Minibinder variants against a HEPN AbiU2-like protein

The target is a bacterial HEPN AbiU2-like domain-containing protein.

Target sequence: MKQIDFYIQETISQCEYAIYEYKQYKKSLKDHDIKMIFLHLHHFVLHSTSLDKMIFPHNNDFRKNIIKPIQERMSKKFKIIRKLRNHLEHFDERLDKYVKNYKGQAYFDCNLVTGAKGFPINNCLRALDGDNYIFYGEQFNIEEIYIELCNLLKILSTKNALYNIG

Starting binder sequence: QDSSSSGIFSKEELLKLFEKALEYNGVDEEDVRKAVEEIRREIEKGSSYREIARLILELQFRLIGYLNRYFIVVYP

Co-folded model of the target and the binder:
Amino acid sequence: MKQIDFYIQETISQCEYAIYEYKQYKKSLKDHDIKMIFLHLHHFVLHSTSLDKMIFPHNNDFRKNIIKPIQERMSKKFKIIRKLRNHLEHFDERLDKYVKNYKGQAYFDCNLVTGAKGFPINNCLRALDGDNYIFYGEQFNIEEIYIELCNLLKILSTKNALYNIG
Amino acid sequence: QDSSSSGIFSKEELLKLFEKALEYNGVDEEDVRKAVEEIRREIEKGSSYREIARLILELQFRLIGYLNRYFIVVYP
């Protein structure tokens, strides 16, 4: 087993977990189960960002050259996952900031937003508006993320294509 | 009636989401039933999507308060 195979295997698992959670999120939408919508969406985000952290590590000299063949196959659209990862990794600090500025106004977290333009996303910790997951005032198209995860899973499941580039 | 993955909900779908929001926030069954029936009557009356959404938001604040999750929010 080559060193990269450990990371390929884990990347495949995280893709599969994220894809499963996306499908469960879609099922929860059809079932109109608002709590489960956000539970599965959060799990989708956790697995998507765990994958990004492994492939694009911050200051990791050991992994840097091992992971490069996977990085080279990644769509540039994956950059949106990296922004989402930053918010998730610092959610406790985001919550602290919200609490410090709280003055008894309406609390908006894990809300379904529908039927309106101009929703004040800056007042939300987490919300869903169509395919846009709003996380600490920034919007992320989760369908686009799902598509990129499916594409990556397909690439990594054809091992010979990855290894034959070099 | 929307079967879309885009997250635009019909009036009837809003009502189902509203019921779940009240249940998850611990509103007792009688008050949930009364609130759902109030929205159902507005739907049957032909009230607009915006009117239904506004009433749902008002009822959520009245029955749950301001410190809760899983609201359906329509910005007017």

All structures and outcomes described here are computed predictions, and none has been measured experimentally.

Mutant 1. The starting binder is the first template, and the swap is Ile8 to Tyr, in its N-terminal loop. Predicted binding is essentially unchanged. Ile8 has no stable partner, while the tyrosine ring lies against target Thr114. This extra contact apparently adds little, and the swap is not kept.

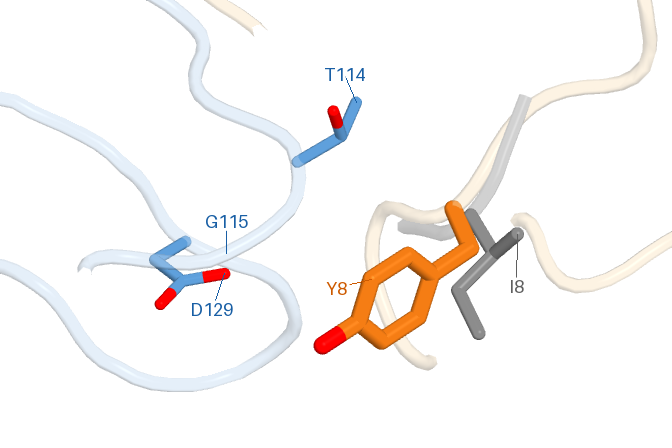
Ile8 to Tyr, with the old side chain gray, the new one orange, and target Thr114, Gly115 and Asp129 blue. Only one of the repeated predictions is pictured each time, with dashes for its possible hydrogen bonds; the text counts only contacts that most of the models share.

Mutant 2. Glu13 to Arg and Leu14 to Met in helix 1 accompany Arg69 to Ser in the loop after helix 3. The modelled interaction gets weaker. In the template, Glu13 hydrogen-bonds to target His32, Leu14 grazes target Thr114, and Arg69 forms a salt bridge with target Asp109. The mutant cannot be placed reliably, so its contacts are unknown. Losing either polar pairing could matter, and the template stays.

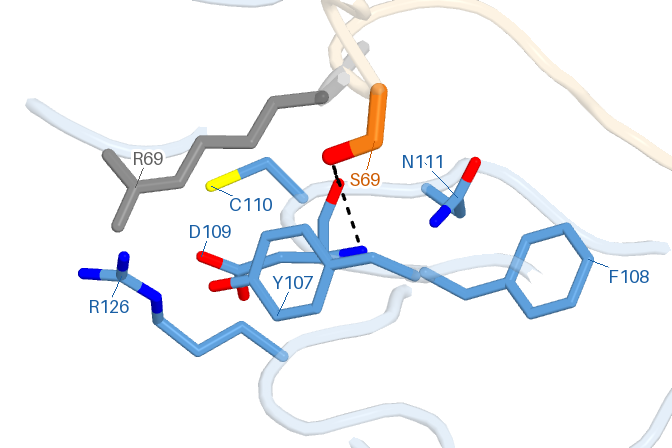
Arg69 to Ser, with target Asp109, Cys110 and Arg126.

Mutant 3. Phe9 to Met, in the N-terminal loop, is predicted to be deleterious. Phe9 rests on target Leu29, Leu112 and Thr114, whereas the methionine variant has no trustworthy bound position. A flexible chain may cover this largely nonpolar patch less well than a flat ring. Phe9 stays.

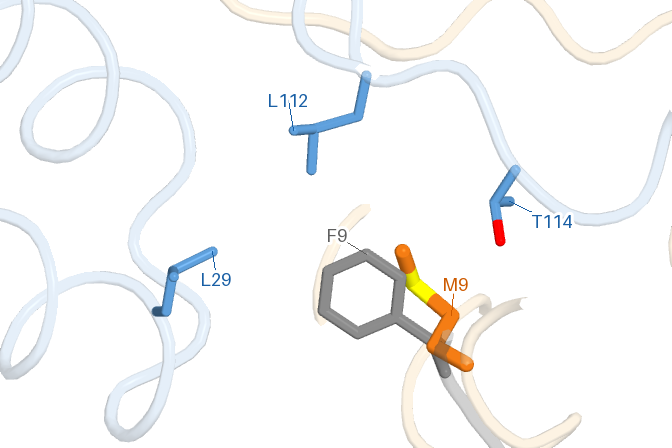
Phe9 to Met, laid onto the template's pose, with target Leu29, Leu112 and Thr114.

Mutant 4. Leu67 to Asp, in the loop after helix 3, is predicted to be neutral. Leucine sits against target Tyr107, which the charged aspartate hardly reaches, and binder Val73 loses contact with target Phe108. Neither contact seems essential in this template, which is retained.

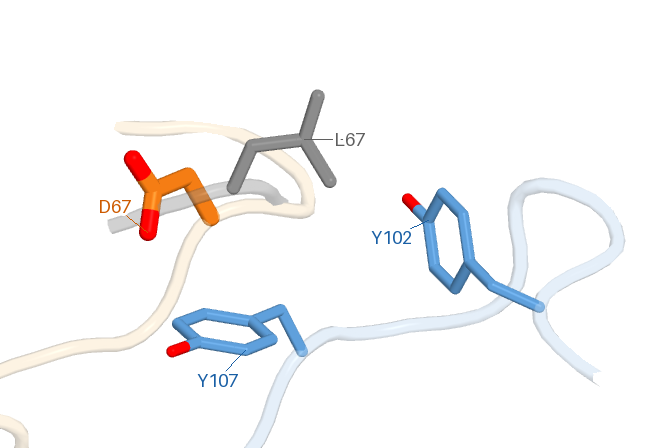
Leu67 to Asp, with target Tyr102 and Tyr107.

Mutant 5. With Asn68 to Ala, in the same loop, predicted binding is improved. Asn68 only brushes target Tyr107. Ala68 touches target Phe108, and its backbone hydrogen-bonds to target Asn111 and to the main chain of target Tyr107 and Asp109. Binder Ile72 also gains contact with target Leu112. The smaller side chain probably lets the two backbones approach closely enough to pair. This mutant becomes the template.

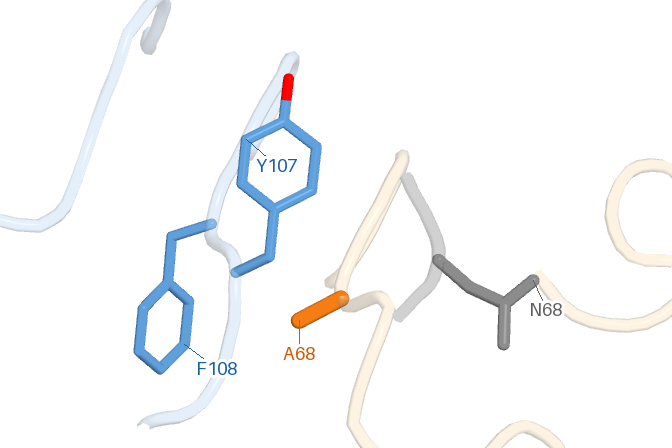
Asn68 to Ala, with target Tyr107 and Phe108.

Mutant 6. Gly7 to Arg in the N-terminal loop, Leu17 to Phe in helix 1 and Tyr66 to Pro after helix 3 are together expected to help. Gly7 skims target Gly130, while Arg7 makes a backbone hydrogen bond to target Thr114. The larger Phe17 keeps the leucine's contacts with target His32 and Leu112 and adds target Ile34. Pro66 gives up the tyrosine's contact with target Ala106 but keeps the backbone bond to target Tyr107. Binder Ser6 also gains a hydrogen bond to target Asp129. Fuller packing and stiffer loops are both plausible causes, though no swap is isolated. All three enter the template.

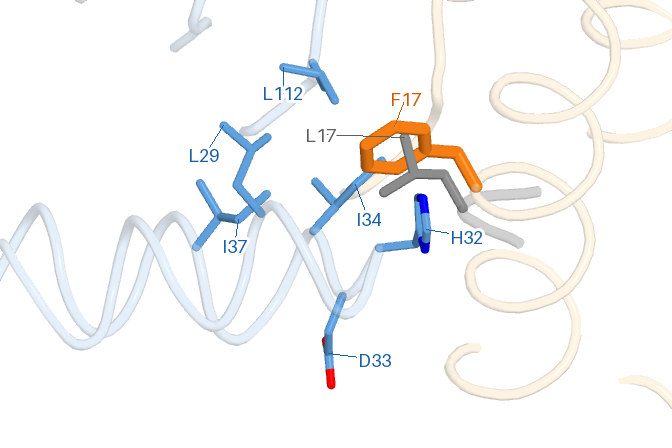
Leu17 to Phe, with target His32, Ile34 and Leu112 and their neighbors.

Mutant 7. The swap is Tyr24 to Asn, in helix 1, and the modelled interaction gets stronger. In the template, Tyr24 leans on target Lys35 and hydrogen-bonds to it. Asn24 still touches that lysine but bonds to target Asp33 instead. A compact amide may suit this charged spot better than a bulky ring. Asn24 is carried forward.

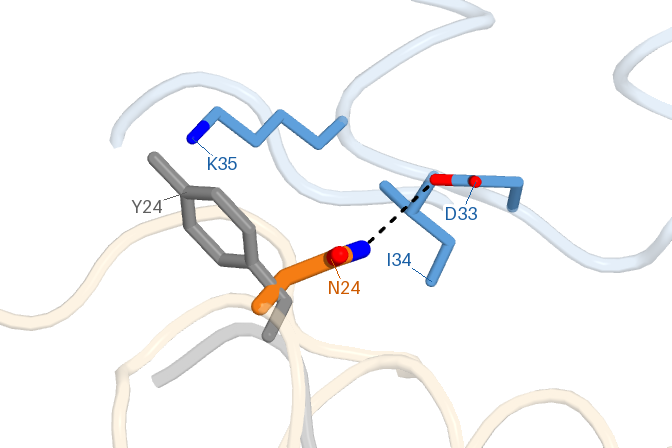
Tyr24 to Asn, with target Asp33, Ile34 and Lys35.

Mutant 8. Three loop swaps are combined: Phe9 to Tyr, Leu67 to His and Phe71 to Arg. This mutant is expected to be a stronger binder. Tyr9 keeps a ring on target Leu112 and Thr114. His67 stays against target Tyr107 while exchanging target Tyr102 for Ala106. Arg71 preserves the backbone pairing with target Leu112, and it both lies against and hydrogen-bonds to target Asn111, where Phe71 offers only a backbone bond. Binder Phe61 loses contact with target Ala106 and Phe108. The arginine's polar contact may contribute, but the credit cannot be divided. This is the new template.

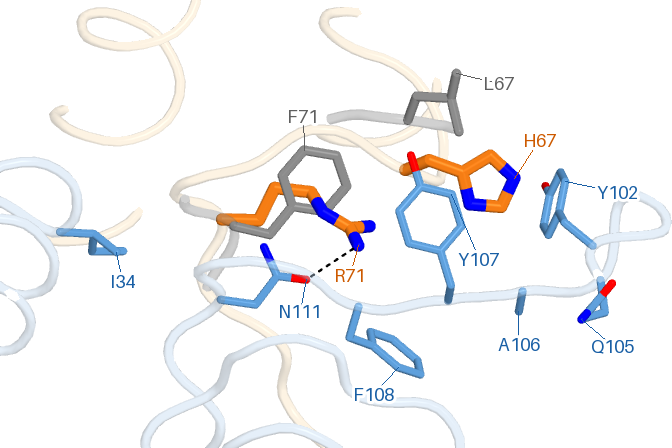
Phe71 to Arg and Leu67 to His, with target Tyr102, Ala106, Tyr107 and Asn111.

Mutant 9. Tyr49 to Asn in helix 3 joins Ile72 to Thr and Val73 to Ile in the binder's strand. Predicted binding is greatly reduced. Position 49 loses a marginal contact with target Thr114. Ile72 packs against target Leu112, which the smaller, polar threonine only grazes. Ile73 keeps the valine's contacts and adds target Phe119, but binder Arg71 loses its hydrogen bond to target Asn111. Poorer strand packing is one possible cause, and an effect of Asn49 on the binder's fold is another. None is kept.

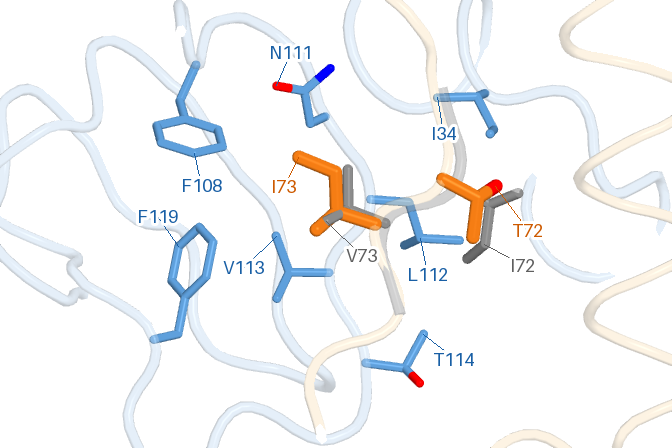
Val73 to Ile and Ile72 to Thr, with target Phe108, Leu112, Thr114 and Phe119.

Mutant 10. Lys20 to Glu, in helix 1, is expected to hurt. Lys20 touches target His32 and forms a salt bridge with target Asp33. Glu20 touches target Asp33 and Ile34, setting two negative charges side by side, and binder Asn24 loses its hydrogen bond to the same aspartate. Repulsion in place of attraction is the likely explanation. Lys20 stays.

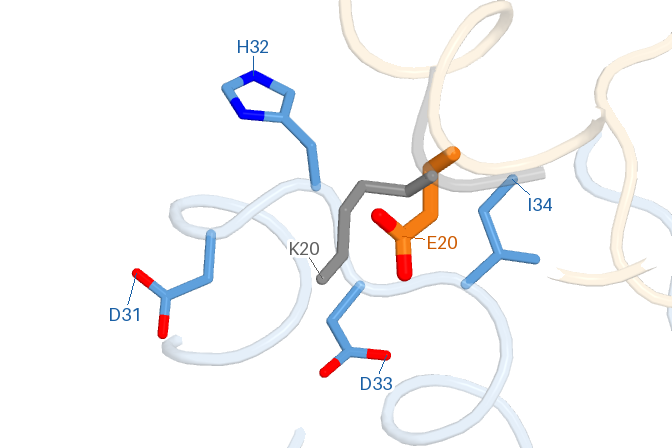
Lys20 to Glu, with target Asp31, His32, Asp33 and Ile34.

Mutant 11. Ser5 to Lys, in the N-terminal loop, leaves predicted binding about the same. The serine's backbone hydrogen-bonds to target Asp131 and Asn132, while the lysine merely skims target Gly130. Those bonds may be worth little in a mobile tail. The template is unchanged.

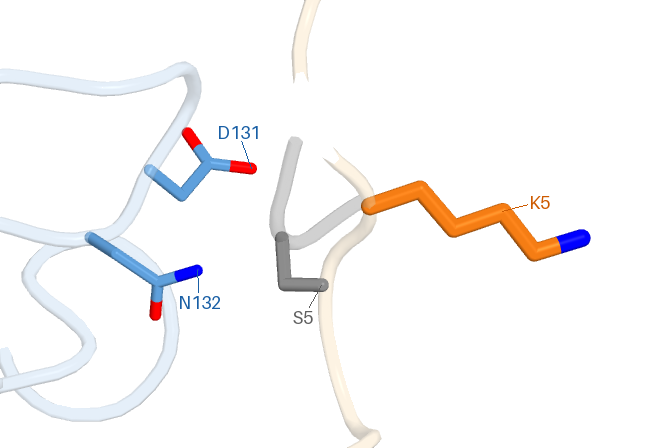
Ser5 to Lys, with target Asp131 and Asn132.

Mutant 12. The swaps are Ser4 to Arg in the N-terminal loop, Lys20 to Glu in helix 1 and His67 to Lys after helix 3. The modelled interaction gets much weaker. The binder shifts, and none of the new residues holds a stable contact. Lost are the light touch of Ser4 on target Asp131, the packing of His67 on target Ala106 and Tyr107, and the bonds of Lys20 and Asn24 to target Asp33. Glu20 is unfavorable alone and probably contributes, while the larger drop suggests the other swaps add to it. All are dropped.

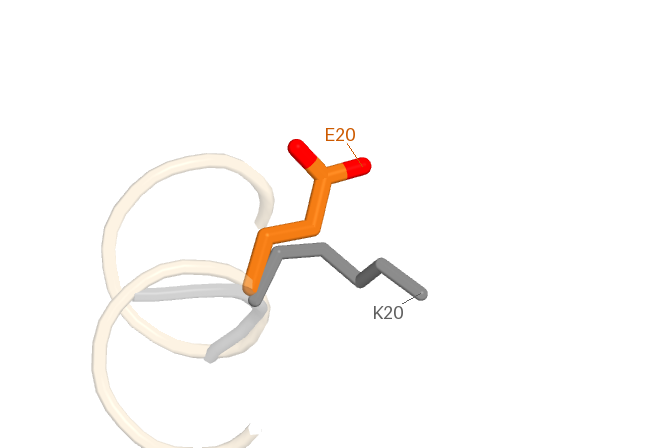
Lys20 to Glu, with the old binder laid onto the new pose and no target residue near enough to draw.

Mutant 13. Arg7 to Lys, in the N-terminal loop, is predicted to be neutral. Lysine keeps the backbone hydrogen bond to target Thr114, adds another to target Asp129 and touches target Gly130. With the positive charge preserved, the two residues appear interchangeable. Arg7 remains.

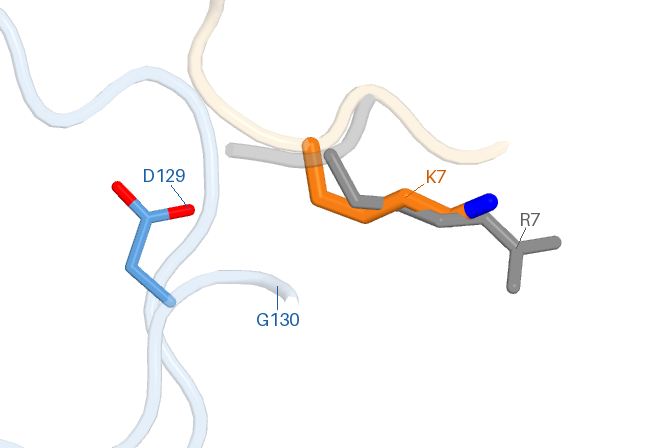
Arg7 to Lys, with target Asp129 and Gly130.

Mutant 14. Carrying the loop swaps Tyr9 to Leu, Ala68 to Thr and Arg69 to Ser, this mutant is expected to be a far weaker binder. Leu9 holds target Thr114 but loses target Leu112. The branched Thr68 lacks the alanine's backbone bond to target Asn111. Ser69 replaces the salt bridge to target Asp109 with a hydrogen bond to its backbone. Nearby, binder His67 and Val73 lose target Tyr107 and Phe108 respectively, and new contacts elsewhere evidently do not compensate. The result echoes mutants 2 and 3 without singling out a swap. The template stays.

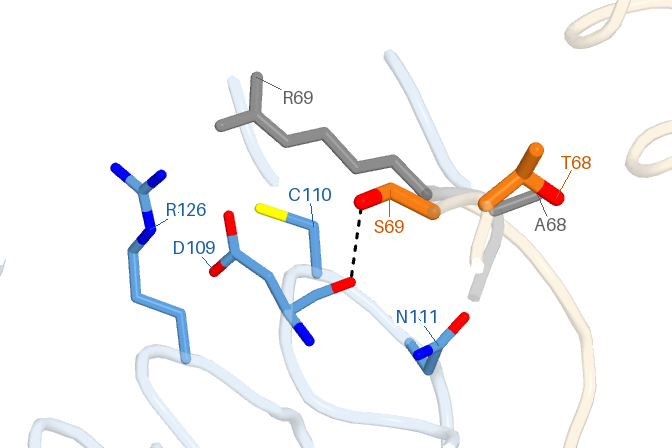
Arg69 to Ser and Ala68 to Thr, with target Asp109, Cys110, Asn111 and Arg126.

Mutant 15. Arg7 to Gln in the N-terminal loop comes with Phe17 to Tyr and Lys20 to Arg in helix 1. Predicted binding is reduced. Tyr17 and Arg20 keep the old contacts and add hydrogen bonds to the backbones of target Leu29 and Asp31 respectively. However, Gln7 loses the backbone bond to target Thr114, binder Ala68 loses its bond to target Asn111, and binder Val73 leaves target Phe108. These losses may outweigh the gains, or the new hydroxyl may be costly in nonpolar surroundings. The swaps are not kept.

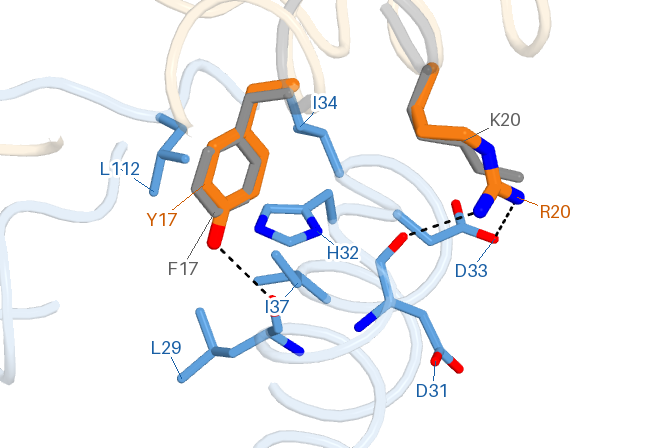
Phe17 to Tyr and Lys20 to Arg, with target Leu29, Asp31, His32, Asp33 and Leu112.

Mutant 16. Ser6 to Gly, in the N-terminal loop, is expected neither to help nor to hurt. Both residues only brush target Asp129 and Gly130, and glycine also grazes target Asn132. The serine side chain seems to do little here, and the template stands.

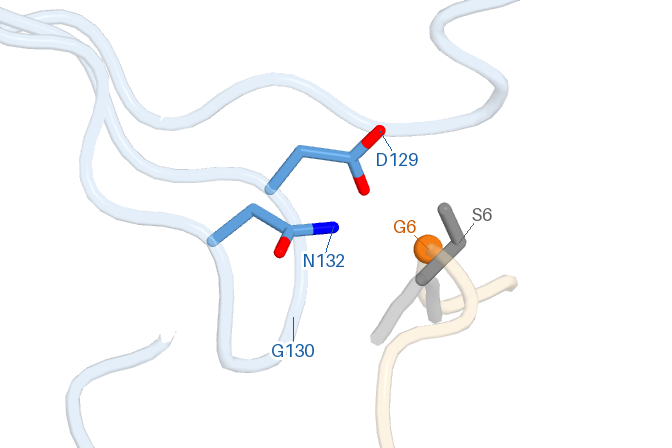
Ser6 to Gly, with target Asp129, Gly130 and Asn132.

Mutant 17. The swaps are Ser5 to Ala in the N-terminal loop, Leu14 to Ile in helix 1 and Arg71 to Val just before the strand. Predicted binding is essentially unchanged. Ala5 loses the backbone bonds to target Asp131 and Asn132, and Ile14 loses a faint contact with target Thr114. Val71 trades the arginine's side-chain bond to target Asn111 for a backbone one, stays paired with target Leu112 and touches target Tyr107. Elsewhere, binder Pro66 gains a backbone bond to target Tyr107, while binder Arg7 loses its bond to target Thr114. Gains and losses may cancel, and the template is retained.

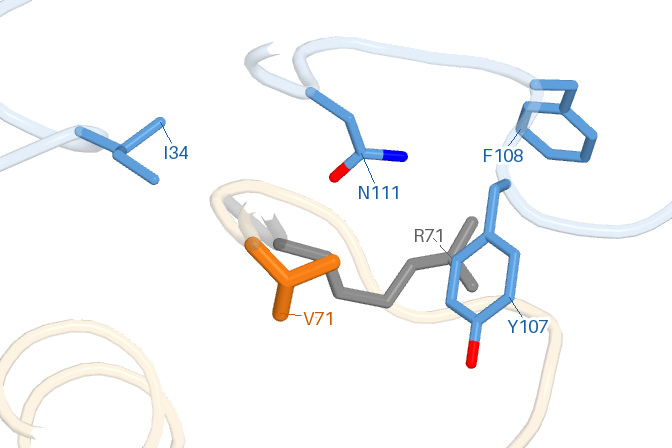
Arg71 to Val, with target Ile34, Tyr107, Phe108 and Asn111.

The best design overall is mutant 8, which is expected to be a far stronger binder than the start. It carries Gly7 to Arg, Phe9 to Tyr, Leu17 to Phe, Tyr24 to Asn, Tyr66 to Pro, Leu67 to His, Asn68 to Ala and Phe71 to Arg.

Final binder sequence: QDSSSSRIYSKEELLKFFEKALENNGVDEEDVRKAVEEIRREIEKGSSYREIARLILELQFRLIGPHARYRIVVYP

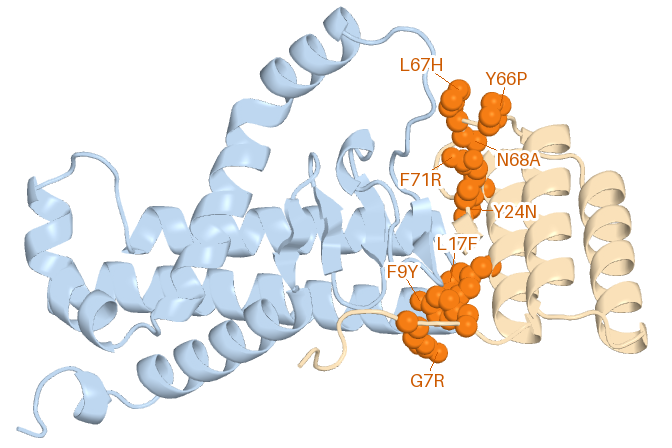
The final complex, with the target pale blue, the binder pale orange and side chains that differ from the start as orange spheres.

The predictions favor a binder whose residues 68 to 75 run along target Phe108 to Thr114, held by backbone hydrogen bonds. A small alanine suits binder position 68. The favored design also sets Arg69 against target Asp109, Tyr70 on target Ile34 and Lys35, Ile72 on target Leu112, Val73 on target Phe108 and Tyr75 on target Phe119, though none of these is varied alone. At binder position 71, backbone pairing seems to matter more than charge.

Beside this segment, the predictions favor aromatic rings at binder positions 9 and 17, around target Leu112, with a lysine at 20 and a short amide at 24 facing target Asp33. Binder positions 5 to 8 tolerate the single swaps tried. The predictions argue against a negative charge at binder position 20 and against removing the ring at 9. Less certainly, because the swaps come in groups, they also disfavor serine at 69 and threonine at 68 or 72.